The surface this binder covers lies largely on the first strand of its target, a jacalin-type lectin domain-containing protein from Dipteronia (the sequence shown may be one domain of it). It is mostly greasy, with a few charged side chains and a strand whose backbone can pair with a partner. The binder is a 66-residue minibinder. Every structure and every verdict on binding here is computed; nothing has been measured.

Target sequence: METVNIGLWGDDQNGDTWDFPPPSTDSSLKEIYIEYGEIVNLLRFTSIDNKTGATTTSGTFGGPGVKNATASIKVPTEYLISISGTTKPDTKSGHVVIESLTFNPSDNTKPPYGPYGPTPPTGSDFKVPIERGKVVGFFGRQIKGGHITAIGSHVIP

Starting binder sequence: MAREKALEFIIDVIADMLGVSPDELDITPEELDEALTENGYGILDNPLRIYSEKNGKEADFLVSIS

This is the structural model for those sequences.
């Protein structure tokens, strides 16, 4: 089985890399915990093995935000097909940050998870990938203890 | 073929991000496969640069197949 790893949106030079790949050959993304405010601060992911029901939860990426939310994906019938959001230069550091983030589910009859970030965002939109395939994980860059600077997706086409 | 499906998927994503059809990109699945294999593209390394002559746009992508 081939997994496509595609991105990266945000800062592709600065910060520490992070990765949450699918933990097994047959796993689904079940939960995304996010902290945010004027930018996206923290991400933590949970996957479930579709055969065993075992869960795998990542460490936390980034640092604390003033708001929080949980995207609870209704596995096995629901999955994410893409992400969208905005990026913005942080003029103080010269780094790029993820300003806002939305997780787009396969069920288009309900609102997506998000957007998480300022209302309205002021940064640059990154395009939603085509609406097919299954998102099974994420990768990116971070300032440890601070915030999220980049994100990409692990996708089964 | 799982790899061919993955290559076609990557091309579709790039085309969508550039606002063009896949036929308008200056890269085929075979050329993409060669670039990924020959250049050792990793998730967070060496971006693949794609150019569309039709609308004069280009974009950098960090892509791999695993």
């Amino acid at each position: 089985m081939e997994t496509v790893n595609i991105g990266l949106w945000g800062d592709d030079q600065n910060g520490d890399t992070w990765d949450f790949p699918p933990p097994s050959t047959d796993s689904s993304l079940k939960e995304i915990y996010i902290e945010y405010g004027e930018i996206v601060n923290l991400l933590r992911f949970t996957s479930i093995d579709n055969k065993t029901g075992a869960t795998t939860t990542s460490g936390t990426f980034g640092g604390p935000g003033v708001k929080n939310a949980t995207a609870s994906i209704k596995v096995p019938t629901e999955y994410l097909i893409s992400i969208s959001g905005t990026t913005k230069p942080d003029t103080k550091s010269g780094h790029v940050v993820i300003e806002s983030l939305t997780f787009n589910p396969s069920d288009n009859t309900k609102p997506p998870y998000g957007p998480y970030g300022p209302t309205p965002p002021t940064g640059s939109d990154f395009k939603v990938p085509i609406e097919r395939g299954k998102v099974v994980g994420f990768f990116g860059r971070q300032i440890k203890g601070g915030h999220i600077t980049a994100i990409g997706s692990h996708v089964i086409p | 073929m799982a790899r061919e499906k993955a290559l076609e998927f990557i091309i579709d994503v790039i085309a969508d991000m550039l606002g063009v059809s896949p036929d308008e990109l200056d890269i085929t699945p075979e050329e993409l496969d060669e670039a990924l294999t020959e250049n050792g593209y990793g998730i967070l390394d060496n971006p693949l640069r794609i150019y569309s002559e039709k609308n004069g746009k280009e974009a950098d992508f960090l892509v791999s197949i695993s």

The starting binder uses two main elements. Its first helix sets Phe9 against the target's Val4, Ile130, Arg132, Gly133, Val155 and Pro157. Nearby on that helix, Ile10 packs on the target's Val4, Val13 on its Ile6, Pro129 and Ile130, and the binder's Asp12 forms a salt bridge with the target's Arg132. The binder's second strand pairs backbone to backbone with the target's Thr3, Asn5 and Gly7, through Ser66, Ser64 and Leu62. A loop adds Ile43 and Leu44. This design is the first incumbent.

## Trial 1: Phe9 to Tyr, Ser66 to Asn

Phe9 to Tyr, on the helix, and Ser66 to Asn, at the end of the second strand, together bring a plain predicted gain. Tyr9 keeps all of Phe9's packing and adds a side-chain hydrogen bond to the backbone of the target's Arg132. Asn66 keeps what Ser66 had: backbone pairing with the target's Thr3 and a hydrogen bond to its Asn5. The new hydroxyl probably helps, though the two mutations are not tested apart. Both carry forward in the new incumbent.

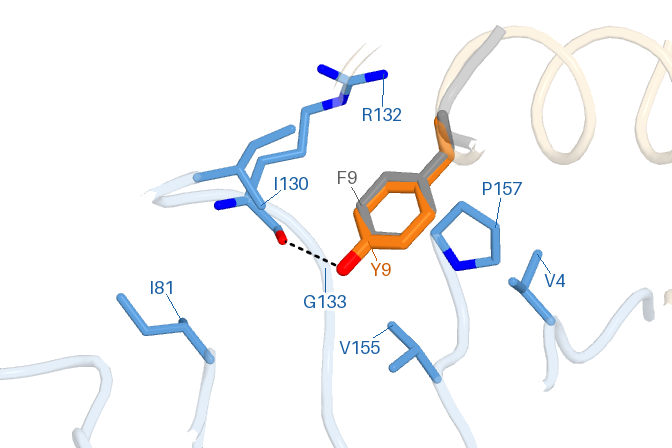
Phe9 to Tyr, with the old side chain in gray, the new one in orange and target residues including Val4, Ile130, Arg132 and Pro157 in blue. These views use one predicted model apiece and draw its polar contacts as dashes; only those that persist from model to model count as bonds in the text.

## Trial 2: Ala6 to Tyr, Tyr9 to Asn, Ile43 to Thr

With Ala6 to Tyr and Tyr9 to Asn on the helix, and Ile43 to Thr in the loop, the result is a large predicted loss. In the incumbent, Ala6 lightly touches the target's Glu2, Val4 and Pro157, Ile43 lightly touches its Asn5 and Asp19, and Tyr9 packs broadly. The model finds no dependable placement for the variant, so there are no new contacts to read. Asn9 is small and polar where a ring met greasy residues, a likely contributor, but the blame cannot be divided. The incumbent stays.

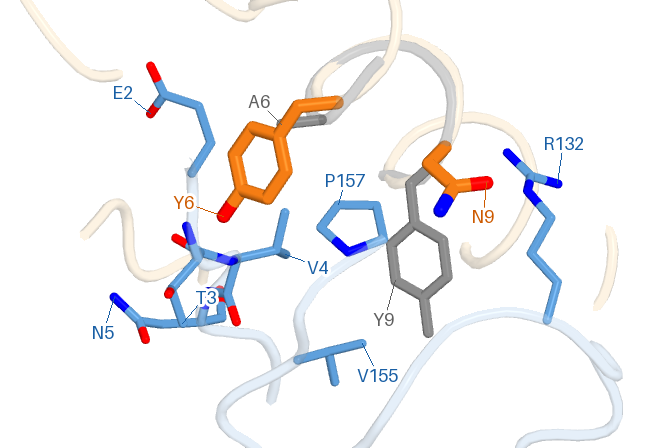
Tyr9 to Asn and Ala6 to Tyr, laid onto the earlier design's pose, near the target's Glu2, Val4, Arg132 and Pro157.

## Trial 3: Tyr9 to Phe, Phe61 to Gly

Tyr9 to Phe returns the helix to its starting residue, while Phe61 to Gly strips a side chain from the second strand; the pair brings a large predicted loss. Tyr9's hydrogen bond to the backbone of the target's Arg132 is no longer available, and Phe61 had only a light contact with the target's Gly7. The binder loses its reliable predicted placement. Since the starting design held its pose with Phe9, that mutation alone seems an insufficient explanation; glycine's missing bulk may matter more. The incumbent is unchanged.

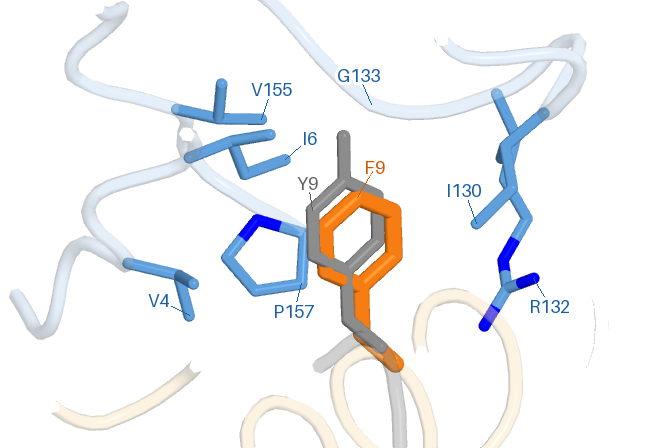
Tyr9 to Phe beside the target's Val4, Ile130, Arg132, Val155 and Pro157.

## Trial 4: Val63 to Ile

A single mutation in the second strand, Val63 to Ile, gives a plain predicted gain. Val63 packs on the target's Ile6; Ile63 instead makes light contacts with the target's Val4, Asn5, Ile6 and Gly7. Meanwhile the helix residue Val13 gives up its packing on the target's Ile6. These contacts are broader but looser, and they do not clearly explain the improvement. Ile63 joins Tyr9 and Asn66 in the new incumbent.

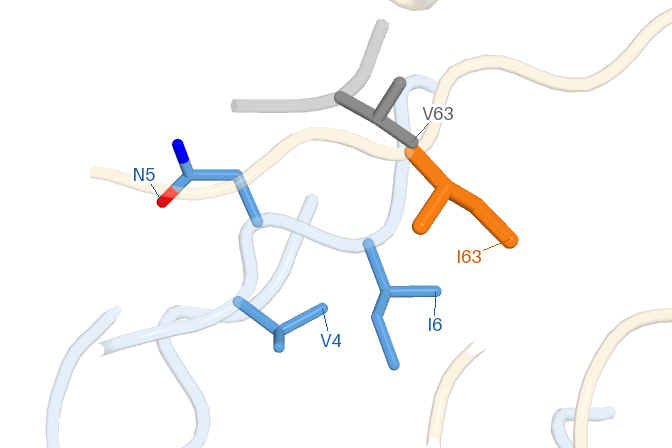
Val63 to Ile beside the target's Val4, Asn5 and Ile6.

## Trial 5: Ala2 to Met, Arg3 to Leu, Tyr9 to Gln

Three helix mutations, Ala2 to Met, Arg3 to Leu and Tyr9 to Gln, add up to a large predicted loss. Before them, Ala2 lightly touches the target's Glu2, Arg3 makes a salt bridge with that same Glu2, and Tyr9 packs from the target's Val4 to its Pro157. Afterward the model cannot place the binder dependably. Leu3 has no charge to offer the target's Glu2, and Gln9 has no ring; either could hurt, and the trial cannot say which does. The incumbent holds.

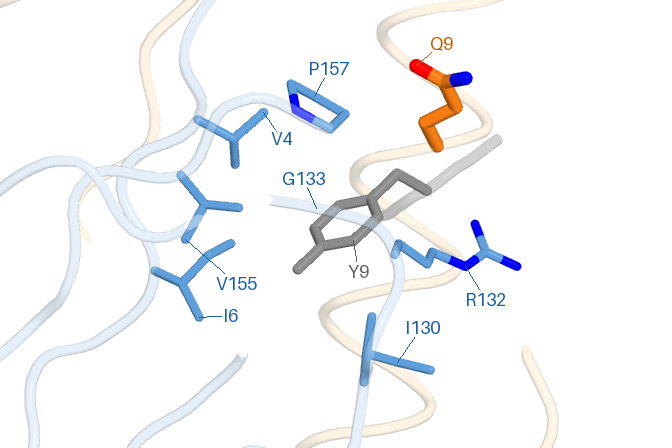
Tyr9 to Gln beside the target's Val4, Ile6, Ile130, Arg132 and Pro157.

## Trial 6: Ala2 to Ser, Ala6 to Met, Leu62 to Val

Ala2 to Ser and Ala6 to Met on the helix, with Leu62 to Val on the second strand, produce a large predicted loss. Some contacts grow: Met6 packs on the target's Glu2, Val4 and Pro157, and Val62 keeps its backbone pairing with the target's Gly7 while reaching Phe139. Ser2, however, has no steady contact, Arg3 loses its salt bridge with the target's Glu2, and Tyr9 no longer packs on the target's Gly133 or Val155. The bulkier Met6 may disturb its neighbors, but no mutation is isolated. The incumbent remains.

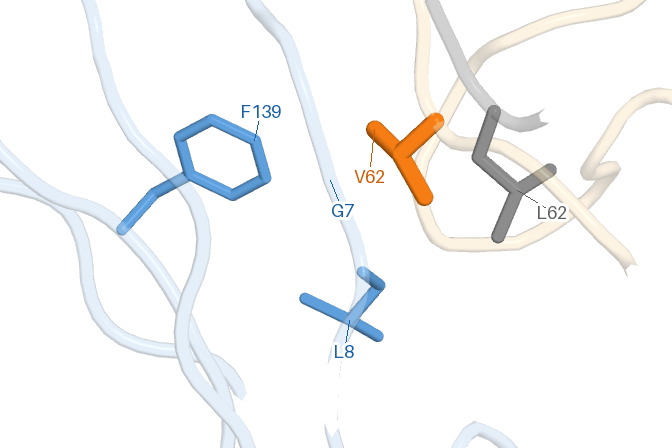
Leu62 to Val beside the target's Gly7, Leu8 and Phe139.

## Trial 7: Ile10 to Tyr

Ile10 to Tyr, alone on the helix, causes a large predicted loss. Ile10 packs on the target's Val4, greasy against greasy. With Tyr10 the model offers no trustworthy pose, so its contacts cannot be compared. A likely reason is size: tyrosine is much larger than isoleucine. Ile10 stays in the incumbent.

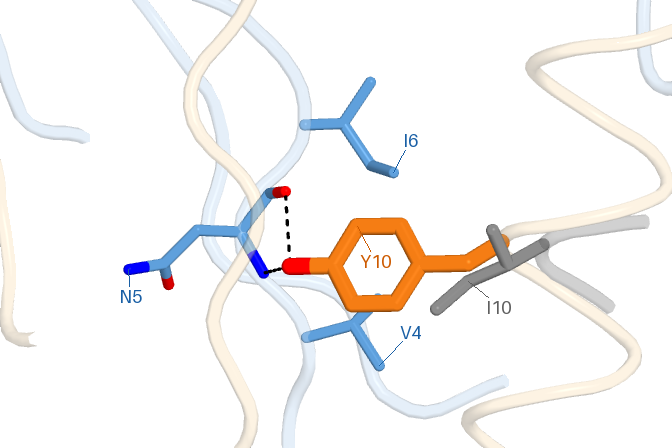
Ile10 to Tyr beside the target's Val4, Asn5 and Ile6.

## Trial 8: Tyr9 to Arg

Here Tyr9 to Arg stands by itself, and it brings a large predicted loss. Tyr9 packs on the target's Val4, Ile6, Ile130, Arg132, Gly133, Val155 and Pro157, and its side chain bonds to the backbone of Arg132. Arg9 leaves the binder without a settled predicted position. It replaces a neutral ring with a positive charge near the target's own Arg132, which probably repels it. The incumbent keeps Tyr9.

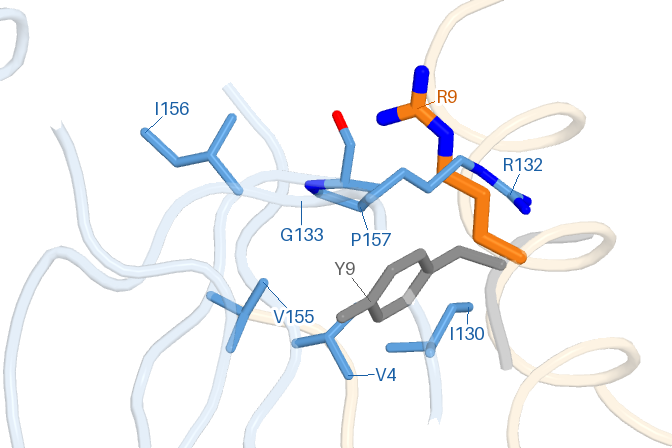
Tyr9 to Arg, laid onto the earlier design's pose, near the target's Val4, Ile130, Arg132, Val155 and Pro157.

## Trial 9: Leu44 to His, Leu62 to Thr

Leu44 to His in the loop and Leu62 to Thr in the second strand give a large predicted loss. Leu44 packs on the target's Asp12, while Leu62 packs on the target's Gly7 and Leu8 and pairs with Gly7 through its backbone. None of this can be traced in the variant, whose placement is unreliable. Both mutations swap a greasy side chain for a more polar one, a plausible cause, but their effects are not separated. The incumbent carries on.

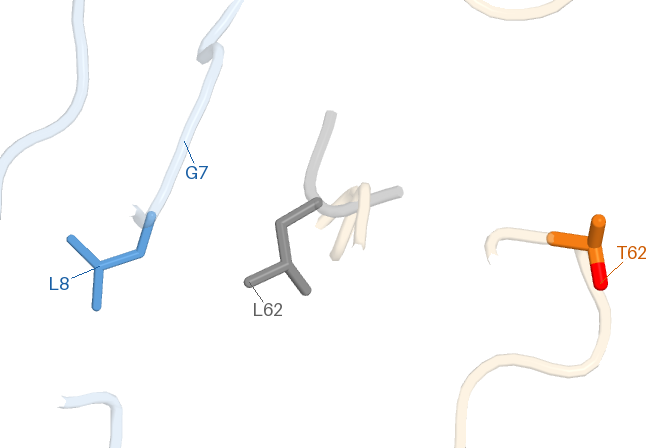
Leu62 to Thr, laid onto the earlier design's pose, near the target's Gly7 and Leu8.

## Trial 10: Tyr9 to Gln, Asp16 to Thr, Leu44 to Met

Tyr9 to Gln returns, now with Asp16 to Thr on the same helix and Leu44 to Met in the loop, and the outcome is a large predicted loss. The incumbent's Tyr9 has its broad packing, Asp16 packs on the target's Pro129, and Leu44 packs on the target's Asp12. The model again fails to settle the binder on the surface. Losing the aromatic ring at position 9 is a reasonable suspect, though still not an isolated one. All three mutations are dropped.

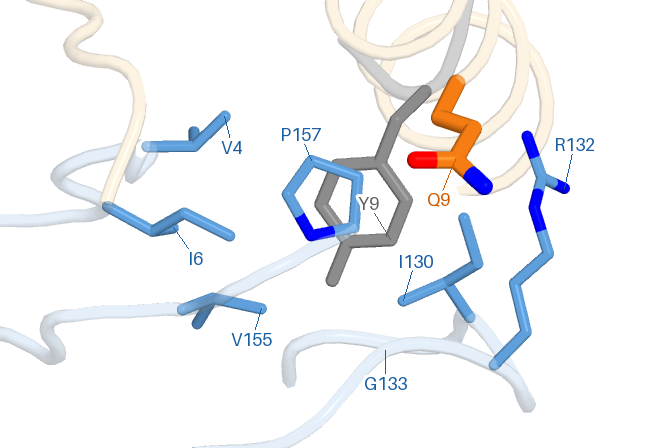
Tyr9 to Gln, laid onto the earlier design's pose, near the target's Val4, Ile6, Ile130, Arg132 and Pro157.

## Trial 11: Asp16 to Val, Ile63 to Lys

Asp16 to Val on the helix and Ile63 to Lys on the second strand yield a large predicted loss. Val16 keeps the packing on the target's Pro129 and adds Ile130, but Lys63 has no steady contact, and the whole pose shifts. Binder Arg49 gains a salt bridge with the target's Asp12; in exchange, Arg3 loses its salt bridge with the target's Glu2, and the binder's Asp12 loses its packing on the target's Arg132. A charged lysine probably suits the greasy neighborhood of the target's Val4 and Ile6 poorly, though Val16 may share the blame. The incumbent stands.

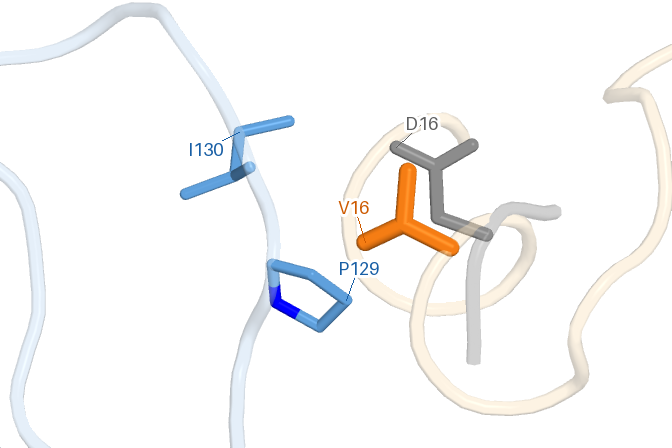
Asp16 to Val beside the target's Pro129 and Ile130.

## Trial 12: Ala6 to Ile

Ala6 to Ile, tested alone on the helix, gives a plain predicted loss. Ile6 packs more firmly than Ala6 on the target's Glu2 and Pro157, and Val13 gains the target's Ile6. But Tyr9 loses its packing on the target's Val4 and Ile6, and the binder's Asp12 loses its packing on the target's Arg132. The larger side chain may improve its own contacts at the expense of its neighbors'. Ala6 remains in the incumbent.

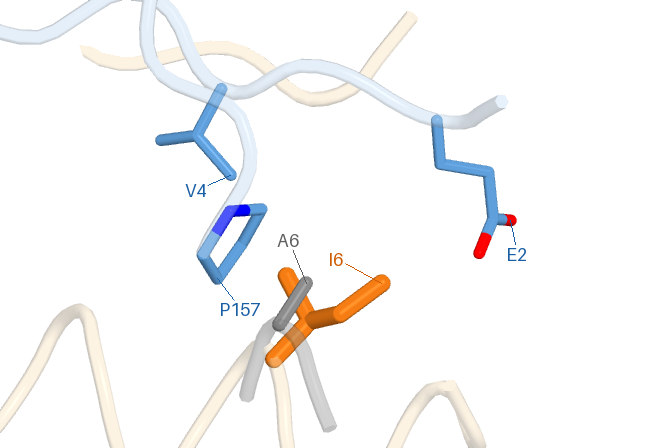
Ala6 to Ile beside the target's Glu2, Val4 and Pro157.

## Trial 13: Arg3 to His, Ile63 to Thr, Asn66 to Ser

Arg3 to His on the helix, with Ile63 to Thr and Asn66 to Ser on the second strand, brings a large predicted loss. His3 makes a hydrogen bond to the target's Glu2 where Arg3 had a salt bridge. Thr63 gains a side-chain hydrogen bond to the backbone of the target's Asn5. Ser66 keeps its backbone pairing with the target's Thr3 but loses Asn66's side-chain hydrogen bonds to Thr3 and Asn5. Weaker polar contacts may explain part of the result; no single mutation can be held responsible. The incumbent persists.

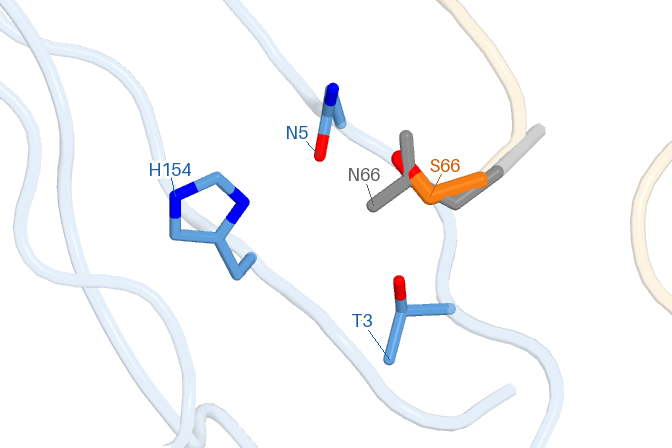
Asn66 to Ser beside the target's Thr3, Asn5 and His154.

## Trial 14: Ala6 to Phe, Glu8 to His, Asp16 to Glu

Ala6 to Phe, Glu8 to His and Asp16 to Glu, all on the helix, combine into a large predicted loss. Phe6 packs on the target's Glu2, Thr3, Val4 and Pro157. His8 still only grazes the target's Arg132, and Glu16 still packs on the target's Pro129. Elsewhere Arg3 loses its salt bridge with the target's Glu2, and Leu44 shifts from the target's Asp12 to its Leu8. Phe6's bulk may unsettle its surroundings, but the company it keeps leaves that open. The incumbent is retained.

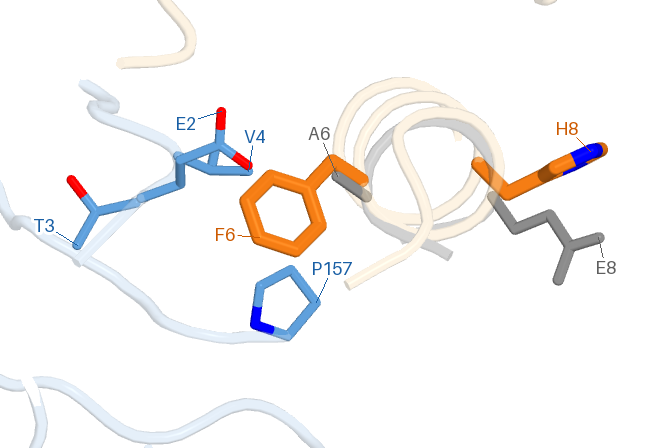
Ala6 to Phe and Glu8 to His beside the target's Glu2, Thr3, Val4 and Pro157.

## Trial 15: Leu18 to Val, Ser52 to Thr, Ile63 to Val

Leu18 to Val on the helix, Ser52 to Thr on the first strand and Ile63 to Val on the second make a large predicted gain. Neither position 18 nor position 52 has steady target contact before or after, and Val63 lightly touches the target's Val4 and Asn5. Val13 now packs on the target's Ile6, and Ile43 on its Asn5 and Phe139. Tyr9, though, gives up its hydrogen bond to the backbone of the target's Arg132. The contacts do not account for so large a change, nor show which mutation drives it. All three enter the new incumbent.

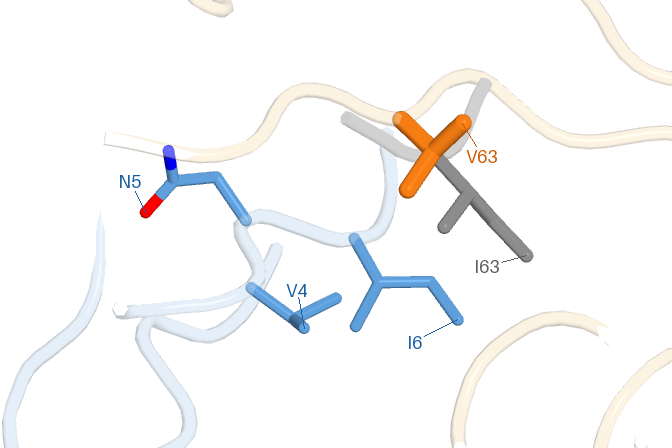
Ile63 to Val beside the target's Val4, Asn5 and Ile6.

## Trial 16: Tyr9 to Leu, Ile43 to Val, Leu44 to Ile

Tyr9 to Leu on the helix, together with Ile43 to Val and Leu44 to Ile in the loop, results in a large predicted loss. The loop changes little: Val43 still packs on the target's Asn5 and Phe139 and adds His154, while Ile44 still packs on its Thr17. Leu9, by contrast, keeps only the target's Pro157, losing Val4, Ile130, Arg132 and Val155. Leucine is smaller and has no ring, which likely explains the lost packing, although the loop mutations are not ruled out. The incumbent stays in place.

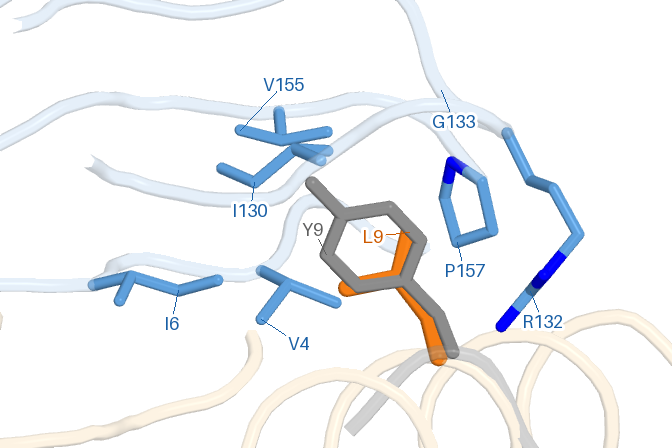
Tyr9 to Leu beside the target's Val4, Ile130, Arg132, Val155 and Pro157.

## The final design

The best design overall is the incumbent from trial 15, a large predicted gain over the start. It differs from the starting binder by Phe9 to Tyr, Leu18 to Val, Ser52 to Thr and Ser66 to Asn; position 63 is valine again.

Final binder sequence: MAREKALEYIIDVIADMVGVSPDELDITPEELDEALTENGYGILDNPLRIYTEKNGKEADFLVSIN

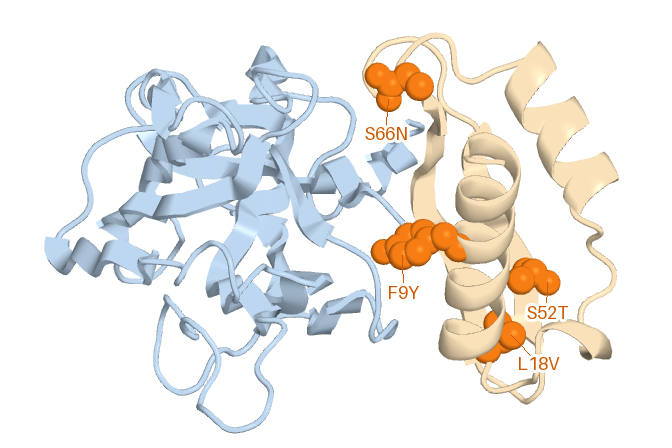
The whole final complex, with the target in pale blue, the binder in pale orange and the side chains that differ from the start as orange spheres.

## What this target wants from a binder

The predictions favor a large aromatic side chain at helix position 9, against the target's Val4, Ile130, Arg132, Val155 and Pro157. Arginine fails there on its own; asparagine, glutamine and leucine fail only in company. Tyrosine is in the best design, but its hydrogen bond to the target's Arg132 is absent there, so the ring looks more important than that bond. Phenylalanine serves in the start, and its later failure comes alongside Phe61 to Gly.

Beside it, the predictions favor isoleucine at position 10 over tyrosine, and small alanine at position 6. Isoleucine at 6 loses by itself, and the larger methionine, phenylalanine and tyrosine appear only in losing combinations. Charge is worth matching: the binder's Asp12 pairs with the target's Arg132, and Arg3 sits near the target's Glu2, though replacements at 3 are never tested alone and Asp12 is never changed.

On the second strand, the backbone pairing with the target's Thr3, Asn5 and Gly7 is worth preserving. Greasy Leu62 is a sensible choice, and Asn66 adds a hydrogen bond to the target's Asn5, with its separate value untested. Position 63 accepts valine or isoleucine, with no settled preference; lysine and threonine there accompany losses. In the loop, greasy residues at 43 and 44 face the target's Asn5, Phe139 and Thr17, but their best identities remain open. Above all, the predictions advise against placing a positive charge at position 9 or adding bulk at positions 6 and 10.